Scientist: The target is a glutaredoxin from Chloroflexota: MPAVSTPLPELILYARPGCHLCDEARGAIELVLADRRRRGLSVPTVVERDIEADPELHRRFLERIPVVELGTARLELATSVARLRRLLADVLDDVDAPAPV

The starting antibody Fv, numbered sequentially along each chain, is: VH: DVQLQESGPSLVKPSQTLSLTCSVTGDSILVYSWSWIRKFPGNRLEYMGYVGPRGRTHYNPSLKSRISITRDTSKNQYYLDLNSVTTEDTATYYCANVDMEYWGQGTLVTVSA VL: DIVLTQSPATLSVTPGNSVSLSCRASQSVYNDLHWYQQKSHESPRLLIKYSFFSASGIPSRFRGRGRGTRFRLSINSVETEDFGMYFCQQDDPDNFTFGGGTKLEIK

Here is the predicted structure of the unmutated complex.
């Protein structure tokens, strides 16, 4: 196994209370993470940020939530299992690893 | 606001390599994965491939033997190389982020002897 | 590859009337189906993402619906600026594909 010299970035979900699309994003994230656990791939910690708690986040993301950030990468309206799976693979998996199944 | 601009030659001879640059402004190229799309005469669009924030690539299987997408994060640019072109590669080439929310203006490349 | 079949190939409409464009996928794409407009001499513009959601700045007369294999784009009260090509696109991880397009032209 490669040495752990670079910590796994957190998966940050930007959301707000009462957001139905954010519930869809939570479900999609959980499906993707469960699949990665089953396949023995790296699984980031999920951290949720409430955009209502920070005026800068509110201004930046109000029209875009749910937003997922992972390292420097960002996915807006992050309700697609397919796009979330791609995001995690592109950020977390080895450059020469086979395409995800 | 993200802006993309294609640049490169407008005429390439058959059997040569088509090389294009996409310059990205308004955000770091590390925020998205970045793709190339082309539009043939007759209005057919073809997705060519993308490069991710760590340099991971995914290519259209029909182009896999001929295509390379690379990037230079210090210049905020990414690149298309398409080897061994034929007249069938004549198209307008677009750069875009992988989710195709932001598009360049497009550049017509003609492959002709 | 997932094939997207758009119909009709050409749709002629008088401004002010409403139209509906069809996109059919050869297998389920869930709601991962997106719509683009391309006017002459312009780049494609994202209209609708995930079958239903308007992209930023898109007029409300554009509306998407559908899930699975059958999708529609509606344009209520077509304006002269709406003429051009319309494409659907899907996000299959093996290969992203576009439909063949529908040309919307003045009647």
């Amino acid at each position: 196994m490669p040495a752990v010299s670079t910590p796994l970035p957190e998966l940050i979900l930007y959301a707000r209370p009462g957001c139905h699309l954010c519930d869809e994003a939570r479900g999609a994230i959980e499906l993707v993470l469960a699949d990665r656990r089953r396949r023995g791939l790296s699984v980031p910690t999920v951290v949720e940020r409430d955009i209502e708690a920070d005026p800068e986040l509110h201004r930046r993301f109000l029209e875009r939530i749910p937003v997922v950030e992972l390292g420097t990468a960002r996915l807006e309206l992050a309700t697609s299992v397919a796009r979330l799976r791609r995001l995690l693979a592109d950020v977390l998996d080895d450059v020469d690893a086979p395409a995800p199944v | 606001d993200v802006q993309l601009q294609e640049s490169g030659p407008s005429l390439v001879k058959p059997s040569q390599t088509l090389s294009l640059t996409c310059s990205v402004t308004g955000d770091s190229i590390l925020v998205y994965s970045w793709s190339w799309i082309r539009k043939f005469p007759g209005n057919r669009l073809e997705y060519m491939g993308y490069v991710g924030p760590r340099g991971r690539t995914h290519y259209n299987p029909s182009l896999k033997s001929r295509i390379s997408i690379t990037r230079d994060t210090s210049k905020n640019q990414y690149y298309l190389d398409l080897n061994s072109v034929t007249t069938e590669d004549t198209a307008t080439y677009y750069c875009a982020n992988v989710d195709m929310e932001y598009w360049g203006q497009g550049t017509l490349v003609t492959v002709s002897a | 590859d997932i094939v997207l079949t758009q119909s009709p190939a050409t749709l002629s409409v008088t401004p002010g009337n409403s139209v509906s464009l069809s996109c059919r996928a050869s297998q389920s794409v869930y709601n991962d189906l997106h719509w683009y407009q391309q006017k002459s001499h312009e780049s494609p513009r994202l209209l609708i993402k995930y079958s239903f959601f308007s992209a930023s700045g898109i007029p409300s007369r554009f509306r998407g619906r559908g899930r699975g294999t059958r999708f529609r784009l509606s344009i209520n009260s077509v304006e002269t600026e709406d003429f051009g090509m319309y494409f659907c696109q899907q996000d299959d991880p093996d290969n992203f594909t576009f439909g063949g397009g529908t040309k919307l032209e003045i009647k």

Colleague: All the structures and effects here are computed predictions, with the effects judged at the interface rather than measured.

Scientist: What does VH Val31 to Thr do in CDR-H1? The valine rests against target Arg74, and their backbones share a hydrogen bond.

Colleague: It is predicted to be advantageous and becomes the incumbent. Threonine keeps both interactions, and VH Arg56 gains a hydrogen bond to the target's Asp94 backbone. A polar side chain of similar shape may suit the charged surroundings better.

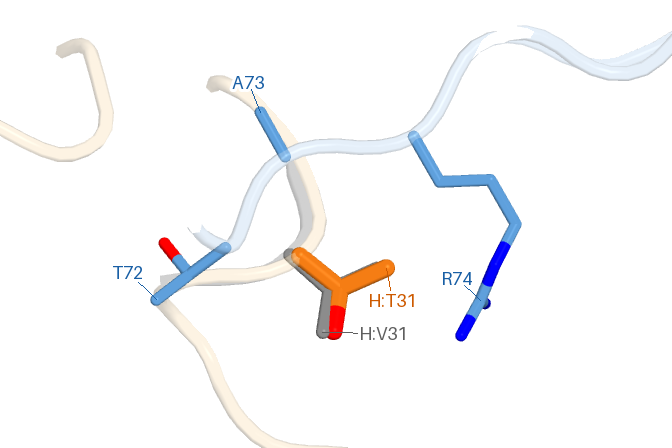
VH Val31 to Thr near target Thr72, Ala73 and Arg74, with the old side chain gray, the new one orange and target residues blue. Each close-up shows one of several predicted models, with close polar atoms joined by dashes; a bond that most other predictions lack is treated as absent in the text.

Scientist: Suppose that VH Thr31 goes to Ile, along with VH Asp99 to Glu in CDR-H3. The aspartate forms salt bridges with target Arg83 and Arg86.

Colleague: That is predicted to be severely damaging, and no reliable binding pose emerges. Glutamate's extra length might misplace the charge, but the isoleucine could also be responsible.

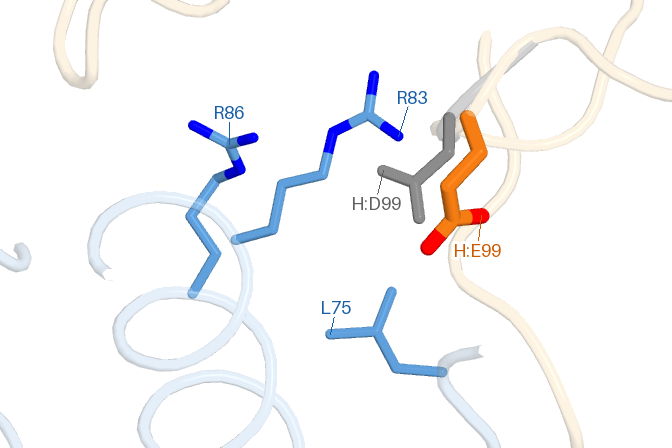
VH Asp99 to Glu, with target Leu75, Arg83 and Arg86.

Scientist: VL His34, in CDR-L1, presses against target Arg83 and hydrogen-bonds to it. How does His34 to Asp fare?

Colleague: The variant is expected to be a weaker binder. The new aspartate pairs with Arg83, and VL Asp91 reaches target Arg86, but VH Asp99 loses its hold on Arg83. The added acid seems to compete with an existing partner.

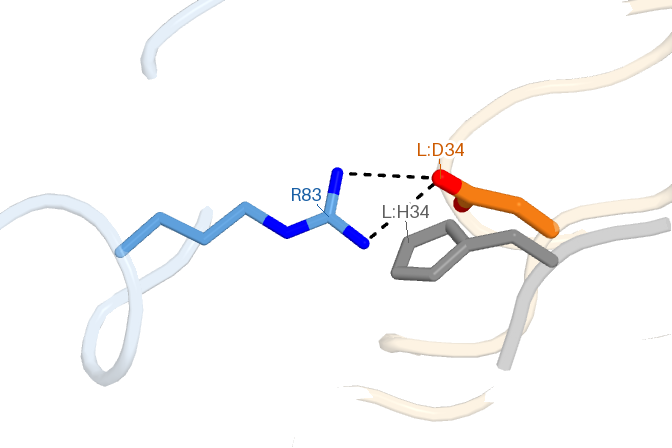
VL His34 to Asp, with target Arg83.

Scientist: What about returning VH Thr31 to Val, beside target Arg74, while VH Asp99, partner of target Arg83 and Arg86, goes to Arg?

Colleague: This is predicted to destabilize the complex greatly, leaving its geometry uncertain. The starting design already has Val31, which points to Arg99. It probably replaces attraction to the target's arginines with repulsion.

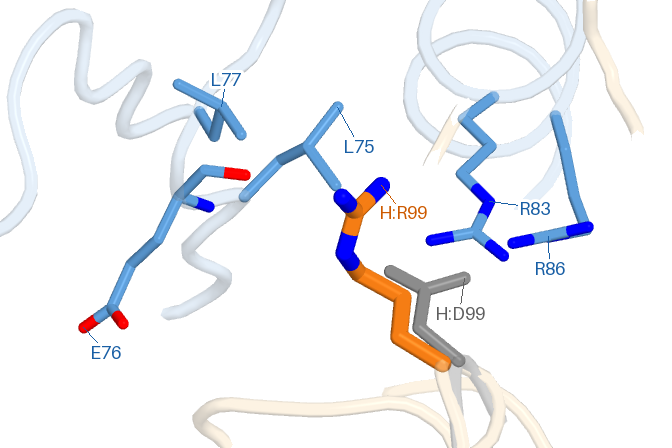
VH Asp99 to Arg, laid onto the earlier design's pose, with target Glu76, Arg83 and Arg86.

Scientist: VL Asp32 hydrogen-bonds to target Ser80, and VL Phe96, in CDR-L3, lies against target Arg86. What happens with Asp32 to Thr plus Phe96 to Ile?

Colleague: A far weaker binder is expected, with no dependable placement on the target. Threonine may not reproduce the carboxylate's hydrogen bond, and isoleucine lacks the flat ring. This trial cannot separate the two.

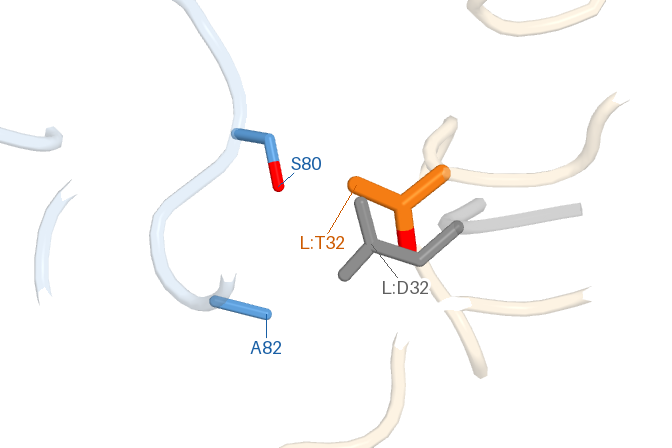
VL Asp32 to Thr, with target Ser80 and Ala82.

Scientist: And at those same contacts, VL Asp32 to Leu with VL Phe96 to Glu?

Colleague: That pair is also predicted to be very damaging, and the pose is unresolved. Leucine's side chain cannot hydrogen-bond to target Ser80, and any attraction between glutamate and target Arg86 apparently fails to compensate.

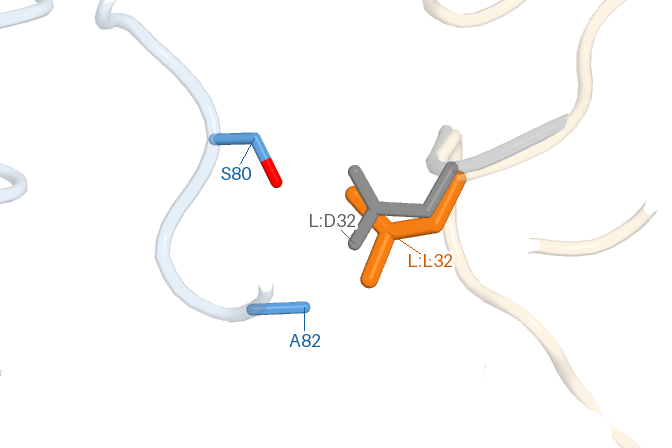
VL Asp32 to Leu, laid onto the earlier design's pose, with target Ser80 and Ala82.

Scientist: Take VH Val98 to Trp with VL Tyr50 to Trp. The valine touches target Arg86. The tyrosine, in CDR-L2, nestles against target Leu77, Ser80 and Arg83 and hydrogen-bonds to the Leu77 backbone.

Colleague: Together they are predicted to destabilize the complex severely, and no convincing arrangement is found. Either bulky ring could crowd the interface, and the tyrosine's hydroxyl is gone too.

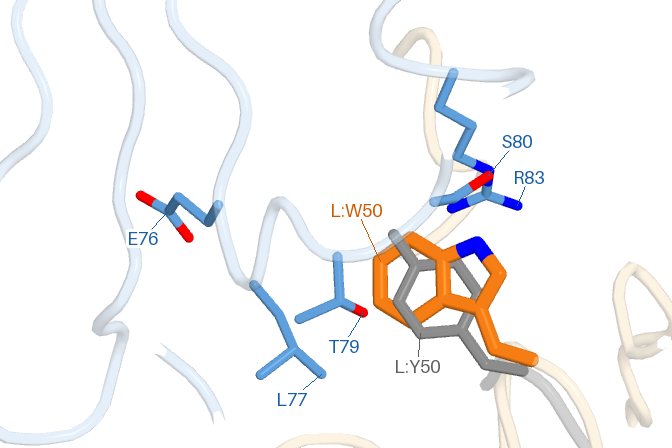
VL Tyr50 to Trp, laid onto the earlier design's pose, with target Leu77, Ser80 and Arg83.

Scientist: Nearby, VL Phe53 sits on target Leu21 and Leu77. What comes of Phe53 to Leu?

Colleague: It is predicted to stabilize the complex, so it joins VH Thr31 in the incumbent. Leucine keeps only the Leu21 contact, while VH Arg56 loses its packing on target Asp90 and its bond to Asp94. Those losses don't explain a gain, though a smaller hydrophobic group may fit more easily.

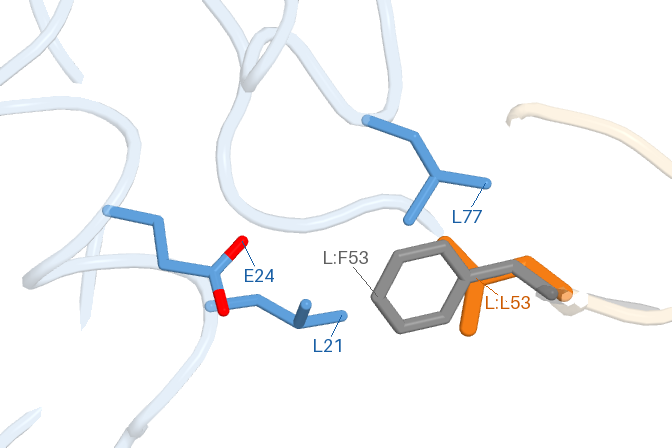
VL Phe53 to Leu, with target Leu21, Glu24 and Leu77.

Scientist: Neither VL Tyr30 nor VL Phe52 touches the target consistently. What about Tyr30 to Asn together with Phe52 to Arg?

Colleague: A stronger binder is expected, and both mutations enter the incumbent. Arg52 forms a salt bridge with target Glu24, Asn30 makes no lasting contact, and VH Arg56 settles against target Asp90 again. The new charge pair is a plausible cause, but neither mutation is tested alone.

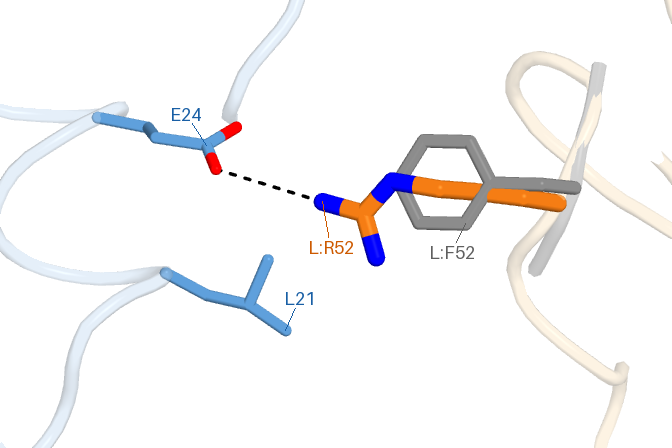
VL Phe52 to Arg, with target Leu21 and Glu24.

Scientist: VL Asp94, in CDR-L3, also lacks a regular target partner. Does Asp94 to Glu matter?

Colleague: It is predicted to be tolerated, without a gain, so the incumbent stays. Glutamate finds no partner either, and presumably just presents the same charge to solvent.

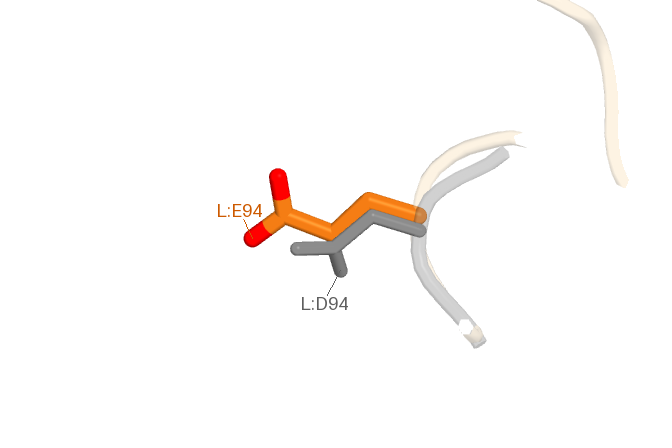
VL Asp94 to Glu, with no target residue close enough to draw.

Scientist: How about VL Phe96 to Leu alone, where the ring meets target Arg86?

Colleague: Predicted binding is essentially unchanged, and Phe96 is retained. Leucine only grazes Arg86, and VH Arg54 and Arg56 each give up some contact. The ring seems dispensable, which casts suspicion on VL Asp32's replacement in the earlier pairs without clearing Ile96 or Glu96.

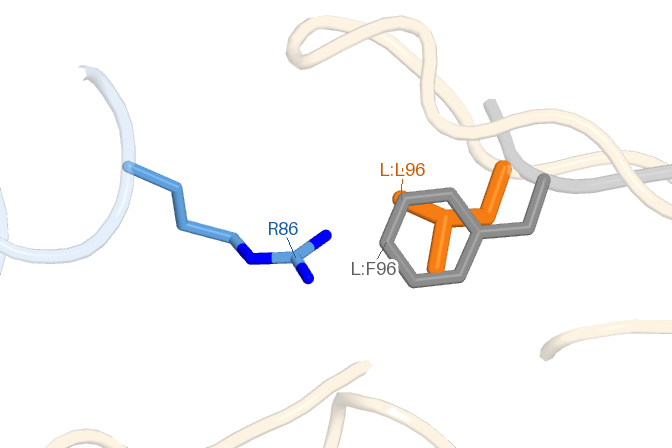
VL Phe96 to Leu, with target Arg86.

Scientist: In the incumbent, VH Tyr32 leans on target Glu76 and hydrogen-bonds to it. What does Tyr32 to His do?

Colleague: That mutation is predicted to be damaging. Histidine loses Glu76 and merely brushes target Arg74, probably because it is too short to reach where the hydroxyl did.

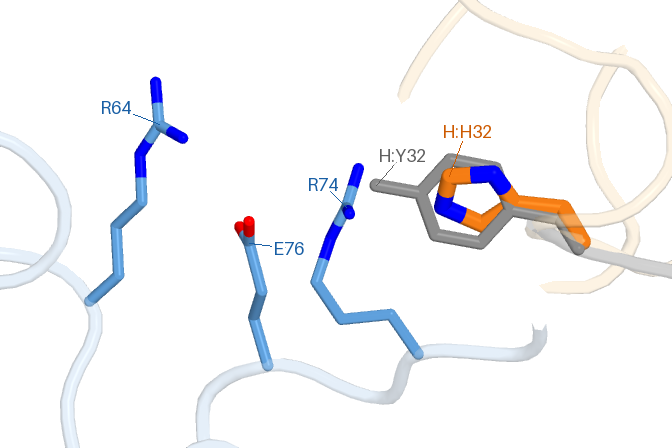
VH Tyr32 to His, with target Arg64, Arg74 and Glu76.

Scientist: VH Tyr102, in CDR-H3, hydrogen-bonds to target Arg64. And Tyr102 to Glu?

Colleague: It is expected to give a much weaker binder. Despite its opposite charge, glutamate makes no sustained contact with Arg64. VH Tyr32 also loses target Glu76, and VH Leu30 stops packing on target Thr72, so the ring may help position CDR-H1.

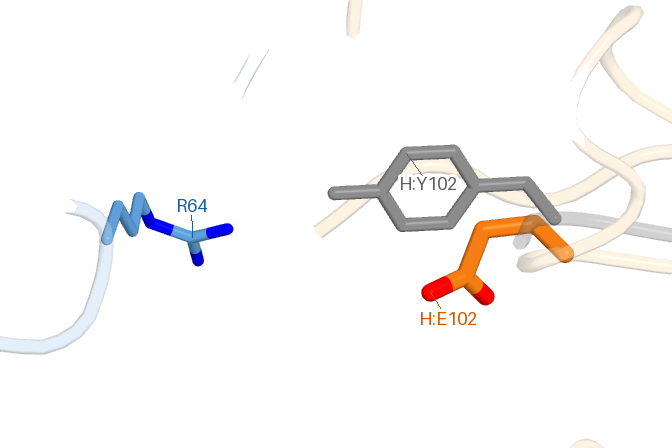
VH Tyr102 to Glu, with target Arg64.

Scientist: Consider VH Tyr50 to Val in CDR-H2. The tyrosine lies across target Arg86 and Asp90, with a hydrogen bond to the latter.

Colleague: The mutation is predicted to destabilize the complex sharply, with no trustworthy pose remaining. Valine likely offers too little surface against that helix, and it has no hydroxyl for Asp90.

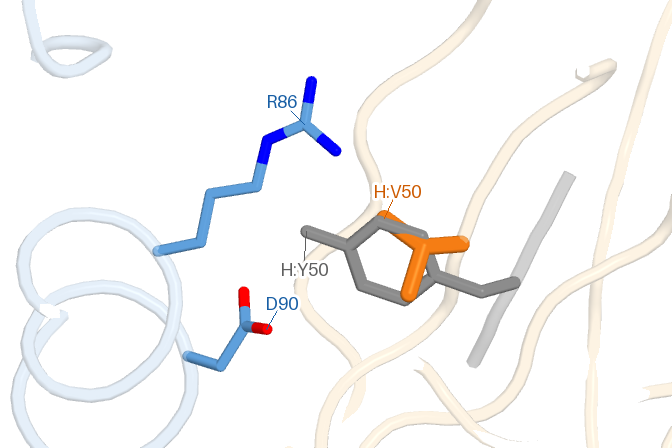
VH Tyr50 to Val, with target Arg86 and Asp90.

Scientist: VH Arg56 forms a salt bridge with target Asp90, touches Val95 and bonds to the Asp94 backbone. What follows from Arg56 to Asn?

Colleague: It is predicted to be tolerated, though it doesn't displace the incumbent. Asparagine hydrogen-bonds to Asp90, and VH Arg54 shifts a backbone bond from target Leu92 to Asp90. A neutral polar partner appears sufficient here.

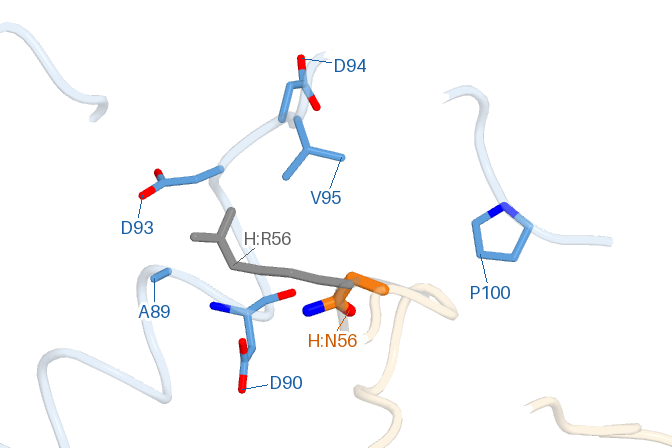
VH Arg56 to Asn, with target Asp90, Asp94 and Val95.

Scientist: VH Gly55 just skims target Val95. What if Gly55 to Leu accompanies VH Tyr102 to Glu, at the target Arg64 contact?

Colleague: The combination is predicted to be highly damaging. Neither new residue engages the target steadily, and the same CDR-H1 contacts disappear as with Glu102 alone. That mutation could account for the result, with no sign of rescue from leucine.

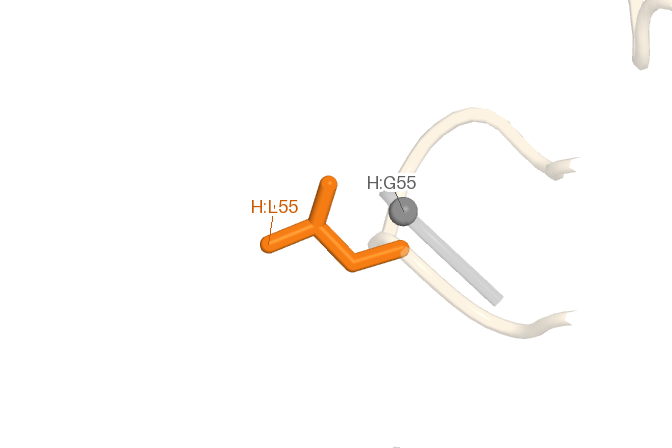
VH Gly55 to Leu, with no target residue close enough to draw.

Scientist: What about VL Asp32 to Val by itself, at the hydrogen bond to target Ser80?

Colleague: A far weaker binder is expected. Valine hardly reaches Ser80 and cannot replace the bond. Together with the threonine and leucine variants, this suggests the carboxylate matters.

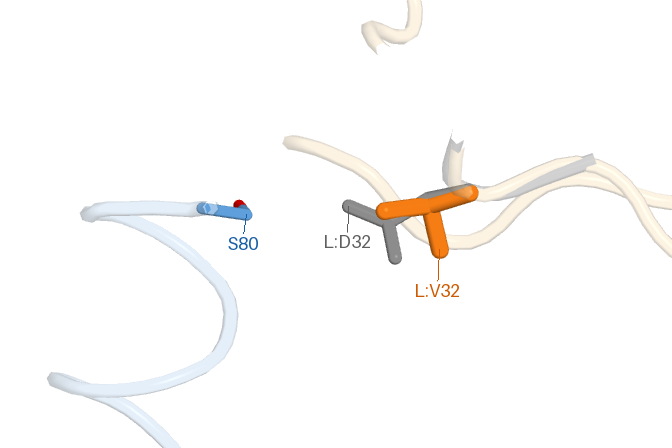
VL Asp32 to Val, with the old binder laid onto the new pose beside target Ser80.

Scientist: Which design comes out best overall?

Colleague: The one combining VH Val31 to Thr with VL Tyr30 to Asn, Phe52 to Arg and Phe53 to Leu. It has a confidently modelled interface and is expected to be a much stronger binder than the start: VH: DVQLQESGPSLVKPSQTLSLTCSVTGDSILTYSWSWIRKFPGNRLEYMGYVGPRGRTHYNPSLKSRISITRDTSKNQYYLDLNSVTTEDTATYYCANVDMEYWGQGTLVTVSA VL: DIVLTQSPATLSVTPGNSVSLSCRASQSVNNDLHWYQQKSHESPRLLIKYSRLSASGIPSRFRGRGRGTRFRLSINSVETEDFGMYFCQQDDPDNFTFGGGTKLEIK

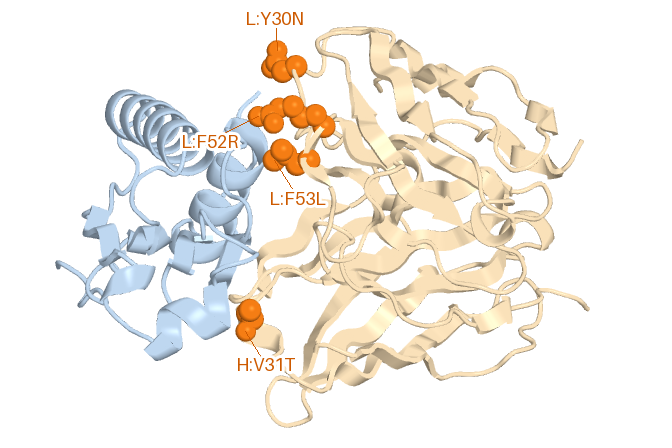
The whole final complex, with the target pale blue, the binder pale orange and side chains that differ from the start as orange spheres.

Scientist: So what does this target want from a binder?

Colleague: The predictions favor well-placed polar partners. Target Arg83 and Arg86 suit aspartate at VH 99, with VL His34 and Asp91 also holding Arg83, while target Ser80 suits aspartate at VL 32. Tyrosines are favored at VH 32, 50 and 102, facing target Glu76, Asp90 and Arg64 respectively. VL Tyr50 looks worth keeping against target Leu77, though it is never changed alone.

Gains come with threonine at VH 31, leucine at VL 53 and, as part of a pair, arginine at VL 52 opposite target Glu24. VH 56, VL 94 and VL 96 allow some latitude. The predictions argue against shortening those VH tyrosines, making VL 32 hydrophobic, putting positive charge at VH 99, enlarging VH 98 and VL 50 together, or adding an acid at VL 34, where target Arg83 already has partners.